# Edits to a minibinder against the archaeal MoaE protein

The target was the molybdopterin biosynthesis protein MoaE from an archaeon, given as a sequence that may be one domain of the whole. MoaE is the large subunit of molybdopterin synthase. Every binding effect described here is a computational prediction, made on structures that were themselves computed, and nothing was measured. Whether any of these designs binds in reality is unknown.

Target sequence: MIIIDRKSERDLFSLIQQNGSGSIVSYFGYVREEVDGKIVSNMLCKKREDSVKIMEKIENEIREEFPVIDVILYHSLGDLKVGELVAAVIVSSVHRAEGFEACRYGIDKIKELEPVERKDIFKE

Starting minibinder, 89 residues: GRRRPAVRIIIRFRIGGRRFEVEIYIFEDDDGDIEFVMVMNHDDPNDEALELLLSLFLVVRRRFRRVSPRRLRLNPDELAEEARRRRRR

In silico complex, binder last:
């Protein structure tokens, strides 16, 4: 499942399918307080024309390469304050090993492909 | 940057005779990124287990707001009790 919107961690956990799973692996990324010695004011997250297509490709790759039960890929939008949720990957699986691998793959692909444009704004 | 967990926490508890194990990893790399990874292992999954996982996550996240993960003192039993109380909200 792909979600490109503002959602809470609670909302995301309510959507994961658990049937037949023995493990849930989740990753949460937040707006940092400091980047490269500079104090962050906020982060701007802007949807791209191909945001959904990029996220769908990542989900399809996960489901094809890892024996997982369910996957949620999440990215926030808009003007995010320090400490707000930016992105998440949630994976349910029979065993934790494939869950860890799938979750790591998802995080790394989101960071690599940047399906949503992210810009740190600094206080200076 | 290099990626290694600054904190690893294991919490074991029971709900209605079912056993749950939650592992929480917090990564702090040289670039200042702080990332939360949570694993729940369970005998039989249900929505109650997800609510507990969420409650436990929020308790731990709240404690990391103002302190370095490496300086945080965490008691697994206290965290589990706090998570159970908050789940009922």

The site combined a target strand, G22 to Y30, with a neighbouring helical patch of E9, R10 and F13. Loop residues such as Q18, R32 and G83 bordered it, as did V86, R96, F100, K111 and R118. Strand 3 of the binder ran beside the target strand, and the backbones of F36, M38, M40 and H42 were hydrogen-bonded to those of F28, S26, I24 and G22. Helix 1 of the binder lay over the helical patch, with L50, L53, L54 and F57 supplying apolar contacts and R61 a salt bridge to E9. Near the target's basic residues, the binder's E23 paired with R96 and its E35 with K111.

## 1. D33L

Position 33 lay in the loop before strand 3 of the binder. In the starting design, D33 packed against the target's R32 and formed a salt bridge with it. The mutation replaced this acid with leucine.

With D33L in place, the binder's engagement with the target was predicted to be enhanced. L33 left R32 and packed on Y30 and V86 instead. The apolar contact was probably worth more than the surface charge pair it replaced. D33L was carried forward into the template.

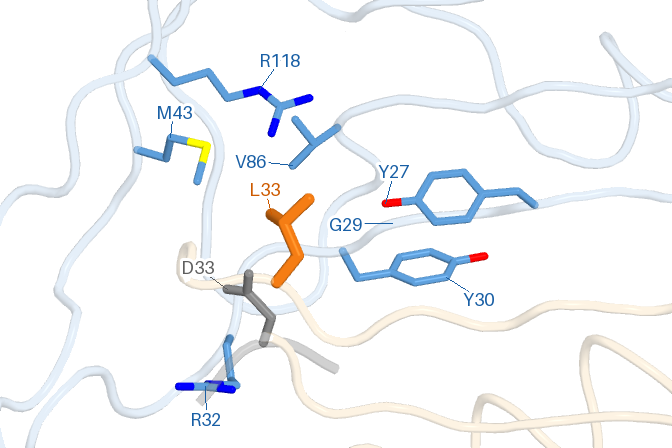
D33L, with the old side chain in gray, the new one in orange and the target's residues, among them Y30, R32 and V86, in blue. Throughout, dashed lines are the polar contacts of just the one model drawn; the text counts only contacts that most of the models share.

## 2. R2N

R2 sat in a loop near the binder's N-terminus and had no lasting contact with the target. The mutation exchanged its positive charge for a neutral, polar asparagine.

The R2N mutant was predicted to bind the target just as the template did. N2 also made no steady contact, which probably explains the result. A salt bridge between the binder's D31 and the target's K111 was lost in this model, without visible cost. The template was unchanged.

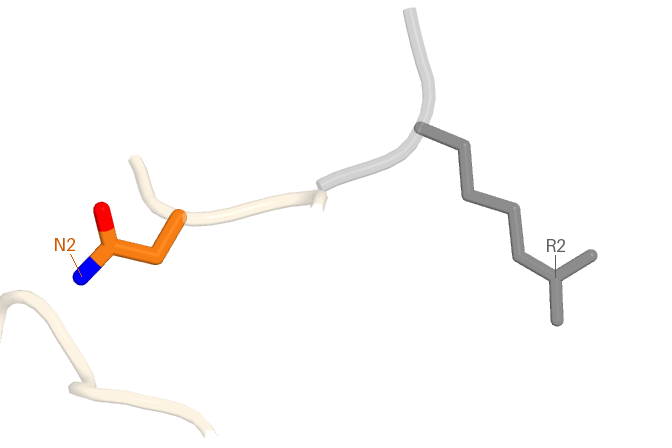
R2N, with the old binder laid onto the new pose; no target residue is close enough to be drawn.

## 3. R89W

R89 was the binder's last residue, and it only grazed the target's R10. The mutation put a large aromatic ring at this chain end.

Per the model, R89W probably did not alter affinity for the target. The backbone of W89 formed a hydrogen bond to R10, but the new ring found no packing partner on the target, so the added bulk likely contributed little. The template stayed as it was.

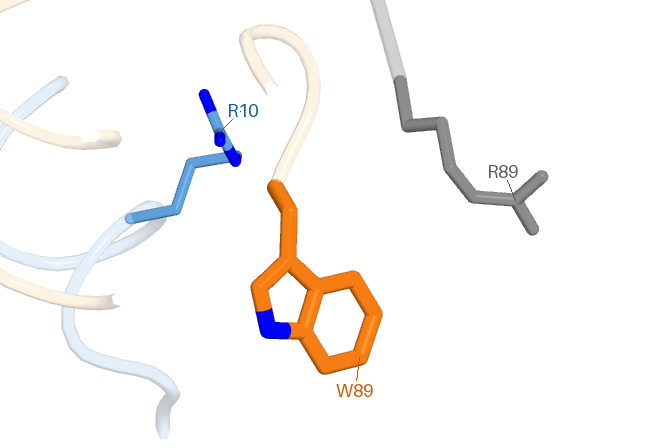
R89W beside the target's R10, with the old binder laid onto the new pose.

## 4. L33E

This mutation returned to position 33, where the template's leucine packed on the target's Y30 and V86. Glutamate restored a negative charge there, on a longer side chain than the original aspartate.

With L33E, the binder's engagement with the target was predicted to be impaired. E33 formed salt bridges with K111 and R118 and a hydrogen bond to Y27, yet it gave up the apolar packing. As with D33, the charge pairs apparently did not repay that loss. L33 was retained.

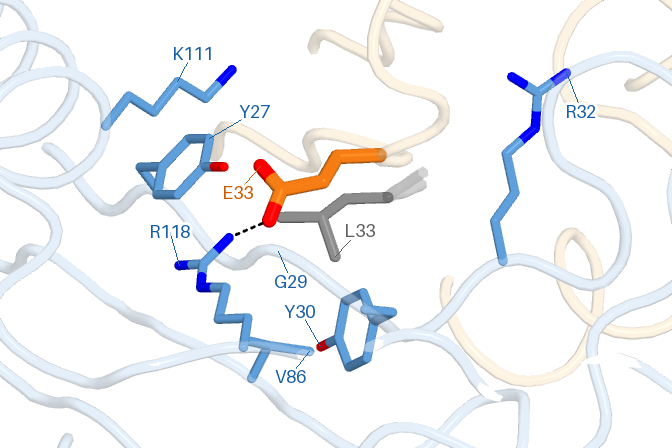
L33E, with the target's Y27, Y30, V86, K111 and R118 among the residues drawn.

## 5. E28A/L33T/M38Q

Three mutations were combined. E28, in a loop, came only marginally close to the target's R32. L33 packed on Y30 and V86. M38, in strand 3, packed on F13 and shared backbone hydrogen bonds with S26.

The E28A/L33T/M38Q mutant was predicted to bind the target less avidly than the template. A28 gained a backbone hydrogen bond to R32, T33 touched only G29, and Q38 kept its strand pairing but lost F13. Two apolar contacts had been replaced by polar side chains, a likely cause, though the shares of the three mutations could not be separated. None was kept.

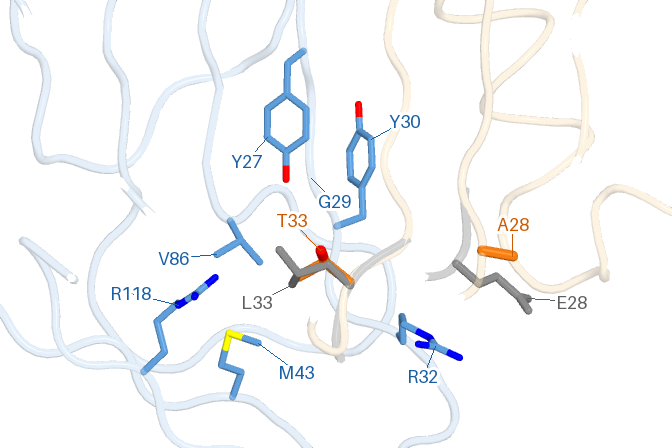
L33T and E28A, with the target's G29, Y30, R32 and V86 among the residues drawn.

## 6. E21N

E21 lay in strand 2 of the binder, at the margin of the interface, where it made slight contact with the target's R96. Asparagine removed its negative charge.

Per the model, E21N probably left affinity for the target unaltered. N21 had no steady contact, so the weak approach to R96 seems to have mattered little; E23 remained as a partner for that arginine. The template was not changed.

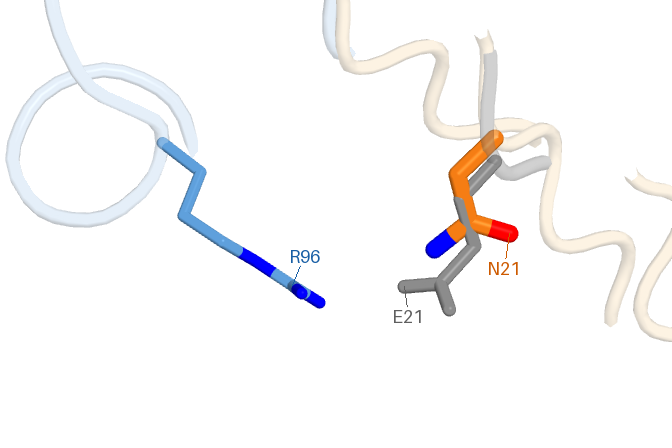
E21N near the target's R96.

## 7. P45I

P45 stood in the loop between strand 3 and helix 1 of the binder, packed on the target's Q18 and S21. Isoleucine offered a larger, more flexible apolar side chain.

With P45I, the binder's engagement with the target was predicted to be preserved. I45 stayed on Q18 and exchanged S21 for I24, while M40 and L50 lost their own contacts with I24. The gain and the losses plausibly cancelled. P45 remained in the template.

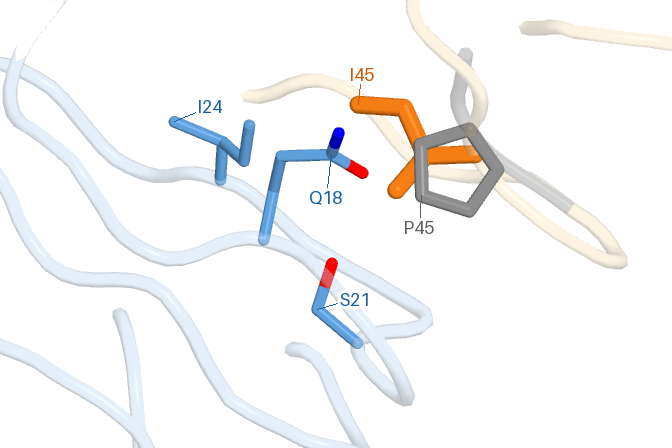
P45I, with the target's Q18, S21 and I24.

## 8. E28Y/I34A/L54Y

E28 again skirted the target's R32. I34, at the start of strand 3, packed on R32 and was paired through its backbone with Y30. L54, in helix 1, packed on E9, R10 and F13. The three mutations enlarged the first and third side chains and trimmed the second.

The E28Y/I34A/L54Y mutant was predicted to bind the target less avidly than the template. Y28 packed on R32, Y54 kept all of the leucine's partners, and A34 kept only its backbone pairing. The lost side-chain packing at I34 may have contributed, but the contacts do not settle which mutation was responsible. The template stood.

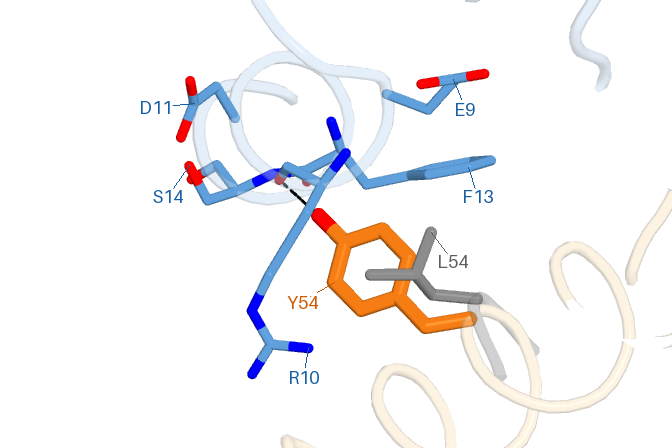
L54Y, with the target's E9, R10 and F13 among the residues drawn.

## 9. L33E/L50Y/R65H

L33E appeared again, now with two partners. L50, in helix 1, packed on the target's Q18 and I24, while R65, in the loop after that helix, had no steady contact.

Per the model, L33E/L50Y/R65H probably lowered affinity for the target. E33 made a salt bridge with R118 but lost its apolar contacts, Y50 kept both partners and added a hydrogen bond to Q18, and H65 only brushed the target. L33E had been unfavorable alone, so it may account for the result; the effects of the other two remain unresolved. None was adopted.

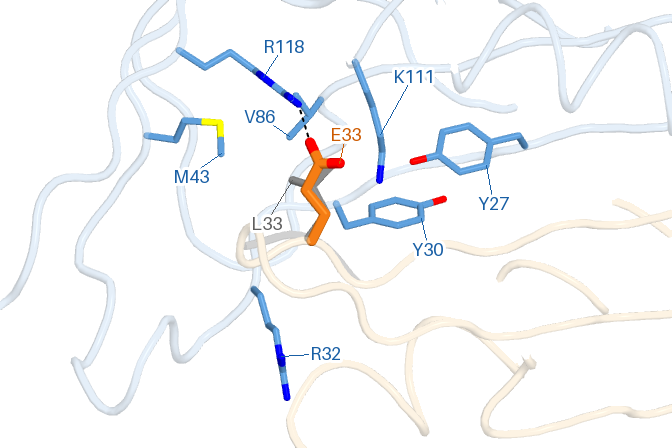
L33E, with the target's Y30, V86, K111 and R118 among the residues drawn.

## 10. L33F/I34Q/N46D/F57D

Four positions changed together. L33 packed on the target's Y30 and V86, and I34 on R32. N46, in the loop before helix 1, was barely in reach of Q18. F57, in helix 1, packed on F28 and Y30.

With L33F/I34Q/N46D/F57D, the binder's engagement with the target was predicted to be severely impaired. F33 gained broad packing, including K111 and R118, and Q34 packed on Y30, whereas D46 made no steady contact. D57 formed a hydrogen bond to Y30 but placed a negative charge near that of E9. That repulsion, with the loss of an aromatic ring, is a plausible cause, though no single mutation was isolated. The template was retained.

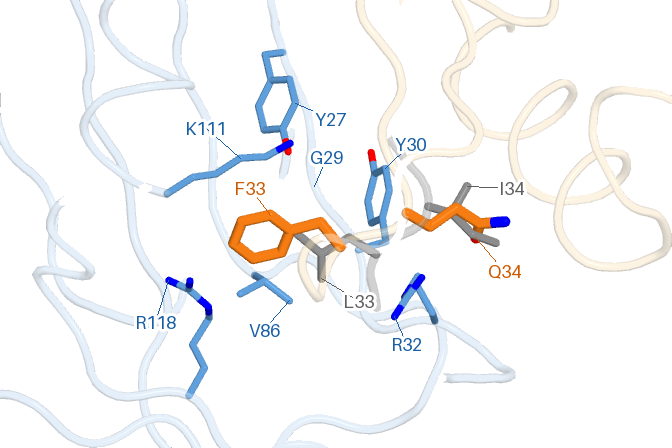
L33F and I34Q, with the target's G29, Y30, R32, V86, K111 and R118 among the residues drawn.

## 11. R61H

R61, in helix 1 of the binder, formed a salt bridge with the target's E9, packed on Y30, and made hydrogen bonds to Y30 and to the backbone of G83. Histidine is shorter and carries at most a partial charge near neutral pH.

The R61H mutant was predicted to bind the target less avidly than the template. H61 kept only the packing on Y30. Loss of the charge pair with E9 was the likely reason. R61 was kept.

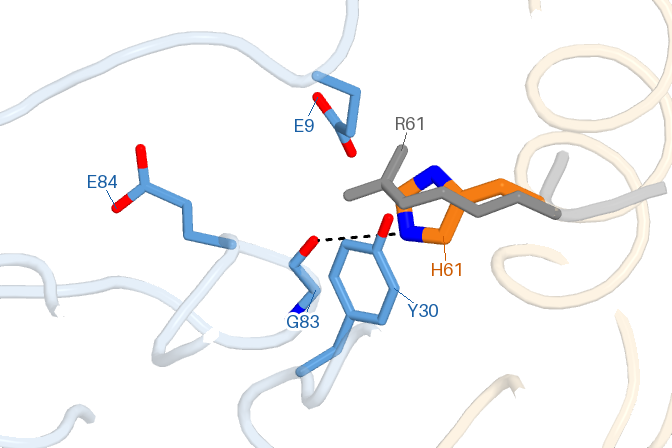
R61H, with the target's E9, Y30, G83 and E84.

## 12. F36M/H42A/R61K/R66A

F36 and H42, both in strand 3, packed on the target's Y30 and G22 respectively, besides their backbone pairing. R61 made the contacts just described, and R66, in the loop after helix 1, made none that lasted.

Per the model, F36M/H42A/R61K/R66A probably did not alter affinity for the target. M36 and A42 kept their backbone hydrogen bonds but lost side-chain packing. K61 kept the salt bridge with E9 and the contact with Y30, consistent with a need for positive charge there. A66 only grazed the target. The set was not carried forward.

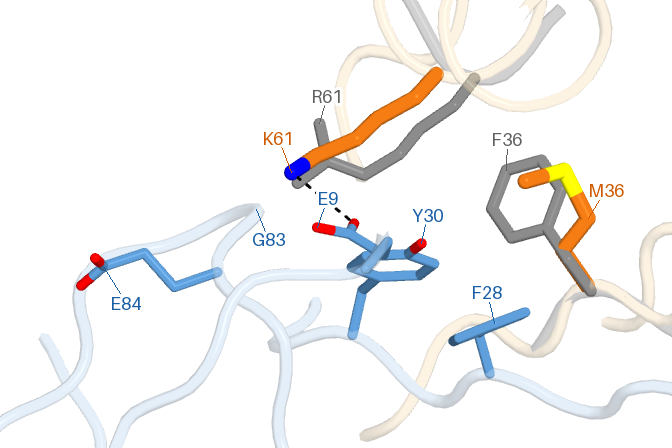
R61K and F36M, with the target's E9, F28, Y30, G83 and E84.

## 13. R66Q

R66 had no steady contact with the target. Glutamine removed its charge while keeping a polar side chain.

With R66Q, the binder's engagement with the target was predicted to be preserved. Q66 made no steady contact either, so a neutral result was unsurprising. The template was unchanged.

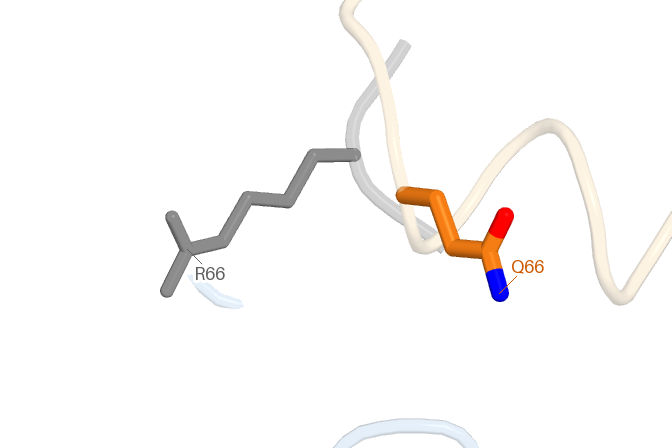
R66Q, with the old binder laid onto the new pose; no target residue is close enough to be drawn.

## 14. E51L

E51, in the first half of helix 1, formed a salt bridge with the target's R10. Leucine replaced the charge with an apolar side chain.

The E51L mutant was predicted to bind the target just as the template did. L51 made no steady contact, and the salt bridge was lost. That pair therefore appeared to add little, perhaps because it lay in a polar, water-exposed setting. E51 stayed.

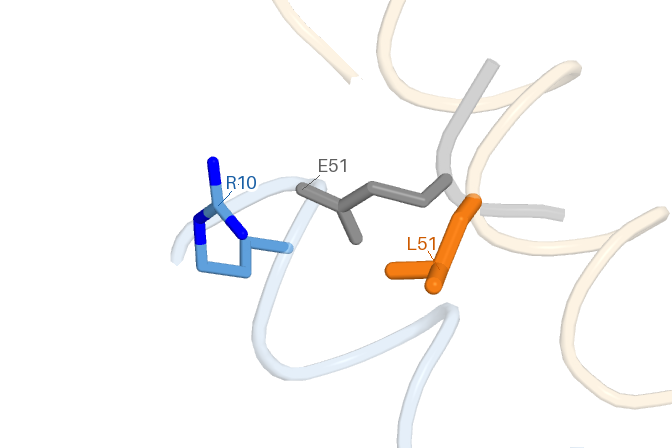
E51L near the target's R10.

## 15. M40V/H42R/P45I/R66A

M40, in strand 3, packed on the target's I24 and had backbone hydrogen bonds to I24 and S23. H42 packed on G22 and P45 on Q18 and S21, while R66 was out of steady contact.

Per the model, M40V/H42R/P45I/R66A probably lowered affinity for the target. V40 and R42 kept their strand pairing but lost side-chain packing, I45 packed on Q18 and I24, and A66 barely met E33. P45I had been neutral alone, so suspicion falls on the smaller side chain at 40 or the charged one at 42, without proof. The template remained in place.

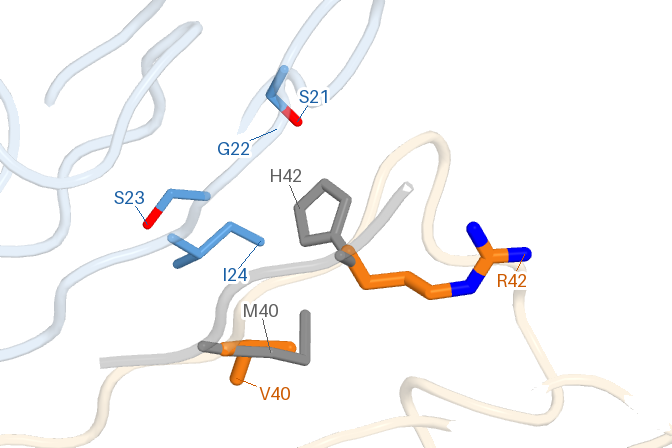
M40V and H42R, with the target's S21, G22, S23 and I24.

## 16. F36M/M40L/S68T

F36 packed on the target's Y30 and M40 on I24, each also paired through its backbone. S68, in a loop near the C-terminus, did not contact the target steadily.

With F36M/M40L/S68T, the binder's engagement with the target was predicted to be enhanced. M36 and L40 kept the contacts of the residues they replaced, and T68 still made none. F64 newly packed on Y30, but L50 and L54 lost contacts. The contacts do not explain the gain, nor can it be assigned to one mutation. All three entered the template.

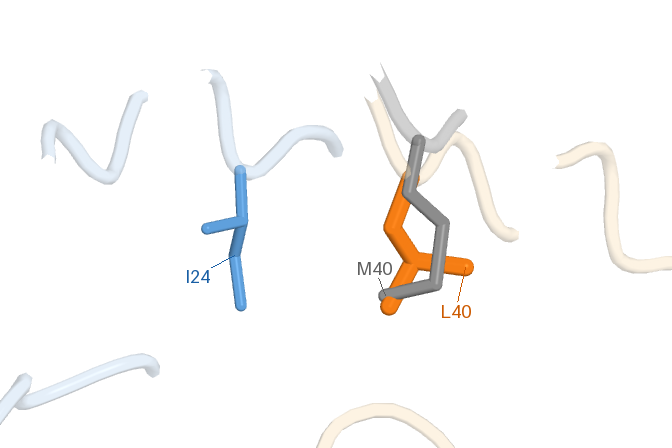
M40L facing the target's I24.

## 17. E28D/V39T/A49V

E28 was at the edge of the target's R32. V39, in strand 3, packed on V25 and F100, and A49, in helix 1, had no steady contact.

The E28D/V39T/A49V mutant was predicted to bind the target just as the template did. D28 formed a salt bridge with R32, T39 kept both of the valine's partners, and V49 came marginally near Q18. The new charge pair brought no net benefit, perhaps because it too was exposed. None of the three was adopted.

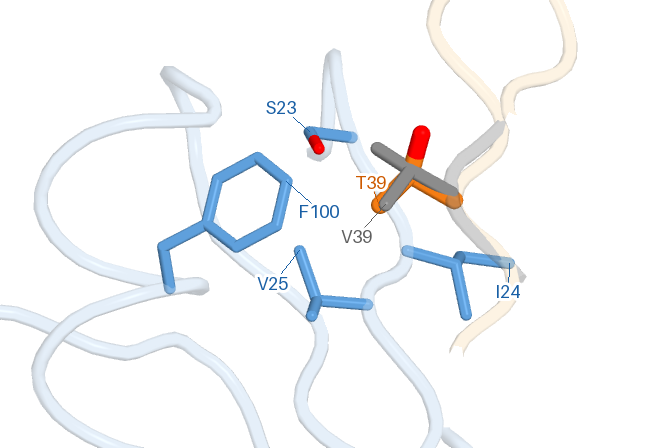
V39T, with the target's S23, I24, V25 and F100.

## 18. L40I/H42A/D47P/F57Y

L40 packed on the target's I24 and H42 on G22. D47, the first residue of helix 1, made slight contact with Q18. F57, further along that helix, packed on E9 and F28.

Per the model, L40I/H42A/D47P/F57Y probably boosted affinity for the target. I40 still packed on I24, A42 kept its backbone pairing, and P47 was as marginal as D47. Y57 formed hydrogen bonds to E9 and Y30 and packed on E9, F13, F28 and Y30. This mix of aromatic and polar contact is the most visible candidate for the gain, though the mutations were not tested apart. All four were carried forward.

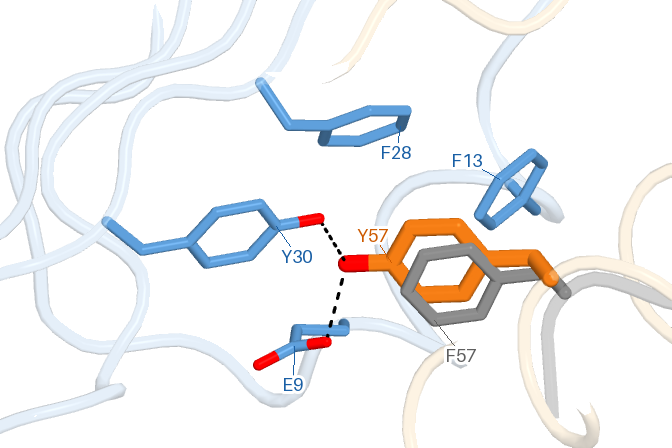
F57Y, with the target's E9, F13, F28 and Y30.

## The best design

The best design was the template after these four mutations. It differed from the start by D33L, F36M, M40I, H42A, D47P, F57Y and S68T, and was predicted to bind far more strongly than the starting design.

Final sequence: GRRRPAVRIIIRFRIGGRRFEVEIYIFEDDDGLIEMVMVINADDPNPEALELLLSLYLVVRRRFRRVTPRRLRLNPDELAEEARRRRRR

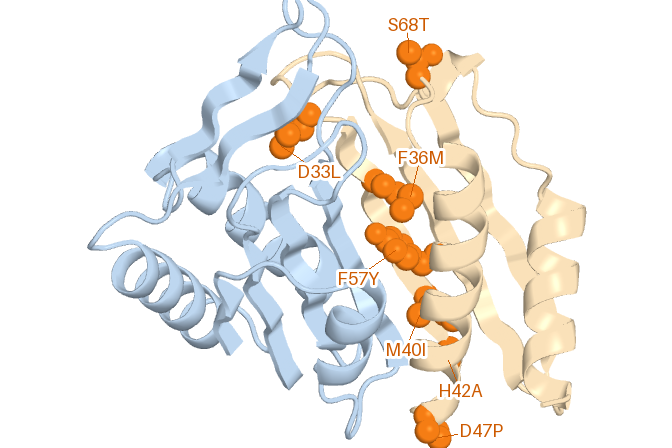
The whole final complex, with the target in pale blue, the binder in pale orange, and the side chains that differ from the start as orange spheres.

## What this target wants from a binder

The predictions favor a binder strand paired with target residues G22 to Y30, its backbone bonds preserved while side chains vary. At position 33 they favor leucine over an acid, even one that finds basic partners. At position 40 an apolar side chain that holds I24 suits the site: leucine and isoleucine both occurred in improved sets, whereas valine occurred in a weaker one. Position 36 accepted methionine, and position 42 accepted alanine.

On the helix, position 61 calls for a positive charge opposite E9. Arginine served, lysine was tolerated within a neutral set, and histidine fell short. Position 57 appears to want an aromatic side chain, perhaps tyrosine for its added hydrogen bonds, and an acid beside E9 is best avoided. Leucines at 50, 53 and 54 supply apolar contact around F13 and I24, though substitutions there were never tested alone. The same caution applies to I34 and M38, whose replacements came only in weaker sets.

Salt bridges at the rim deserve less weight: losing the one from E51 to R10 cost nothing in the predictions. E23 and E35, which pair with R96 and K111, were never varied, so their worth is unknown. Positions 2, 66 and 89 offered little to gain.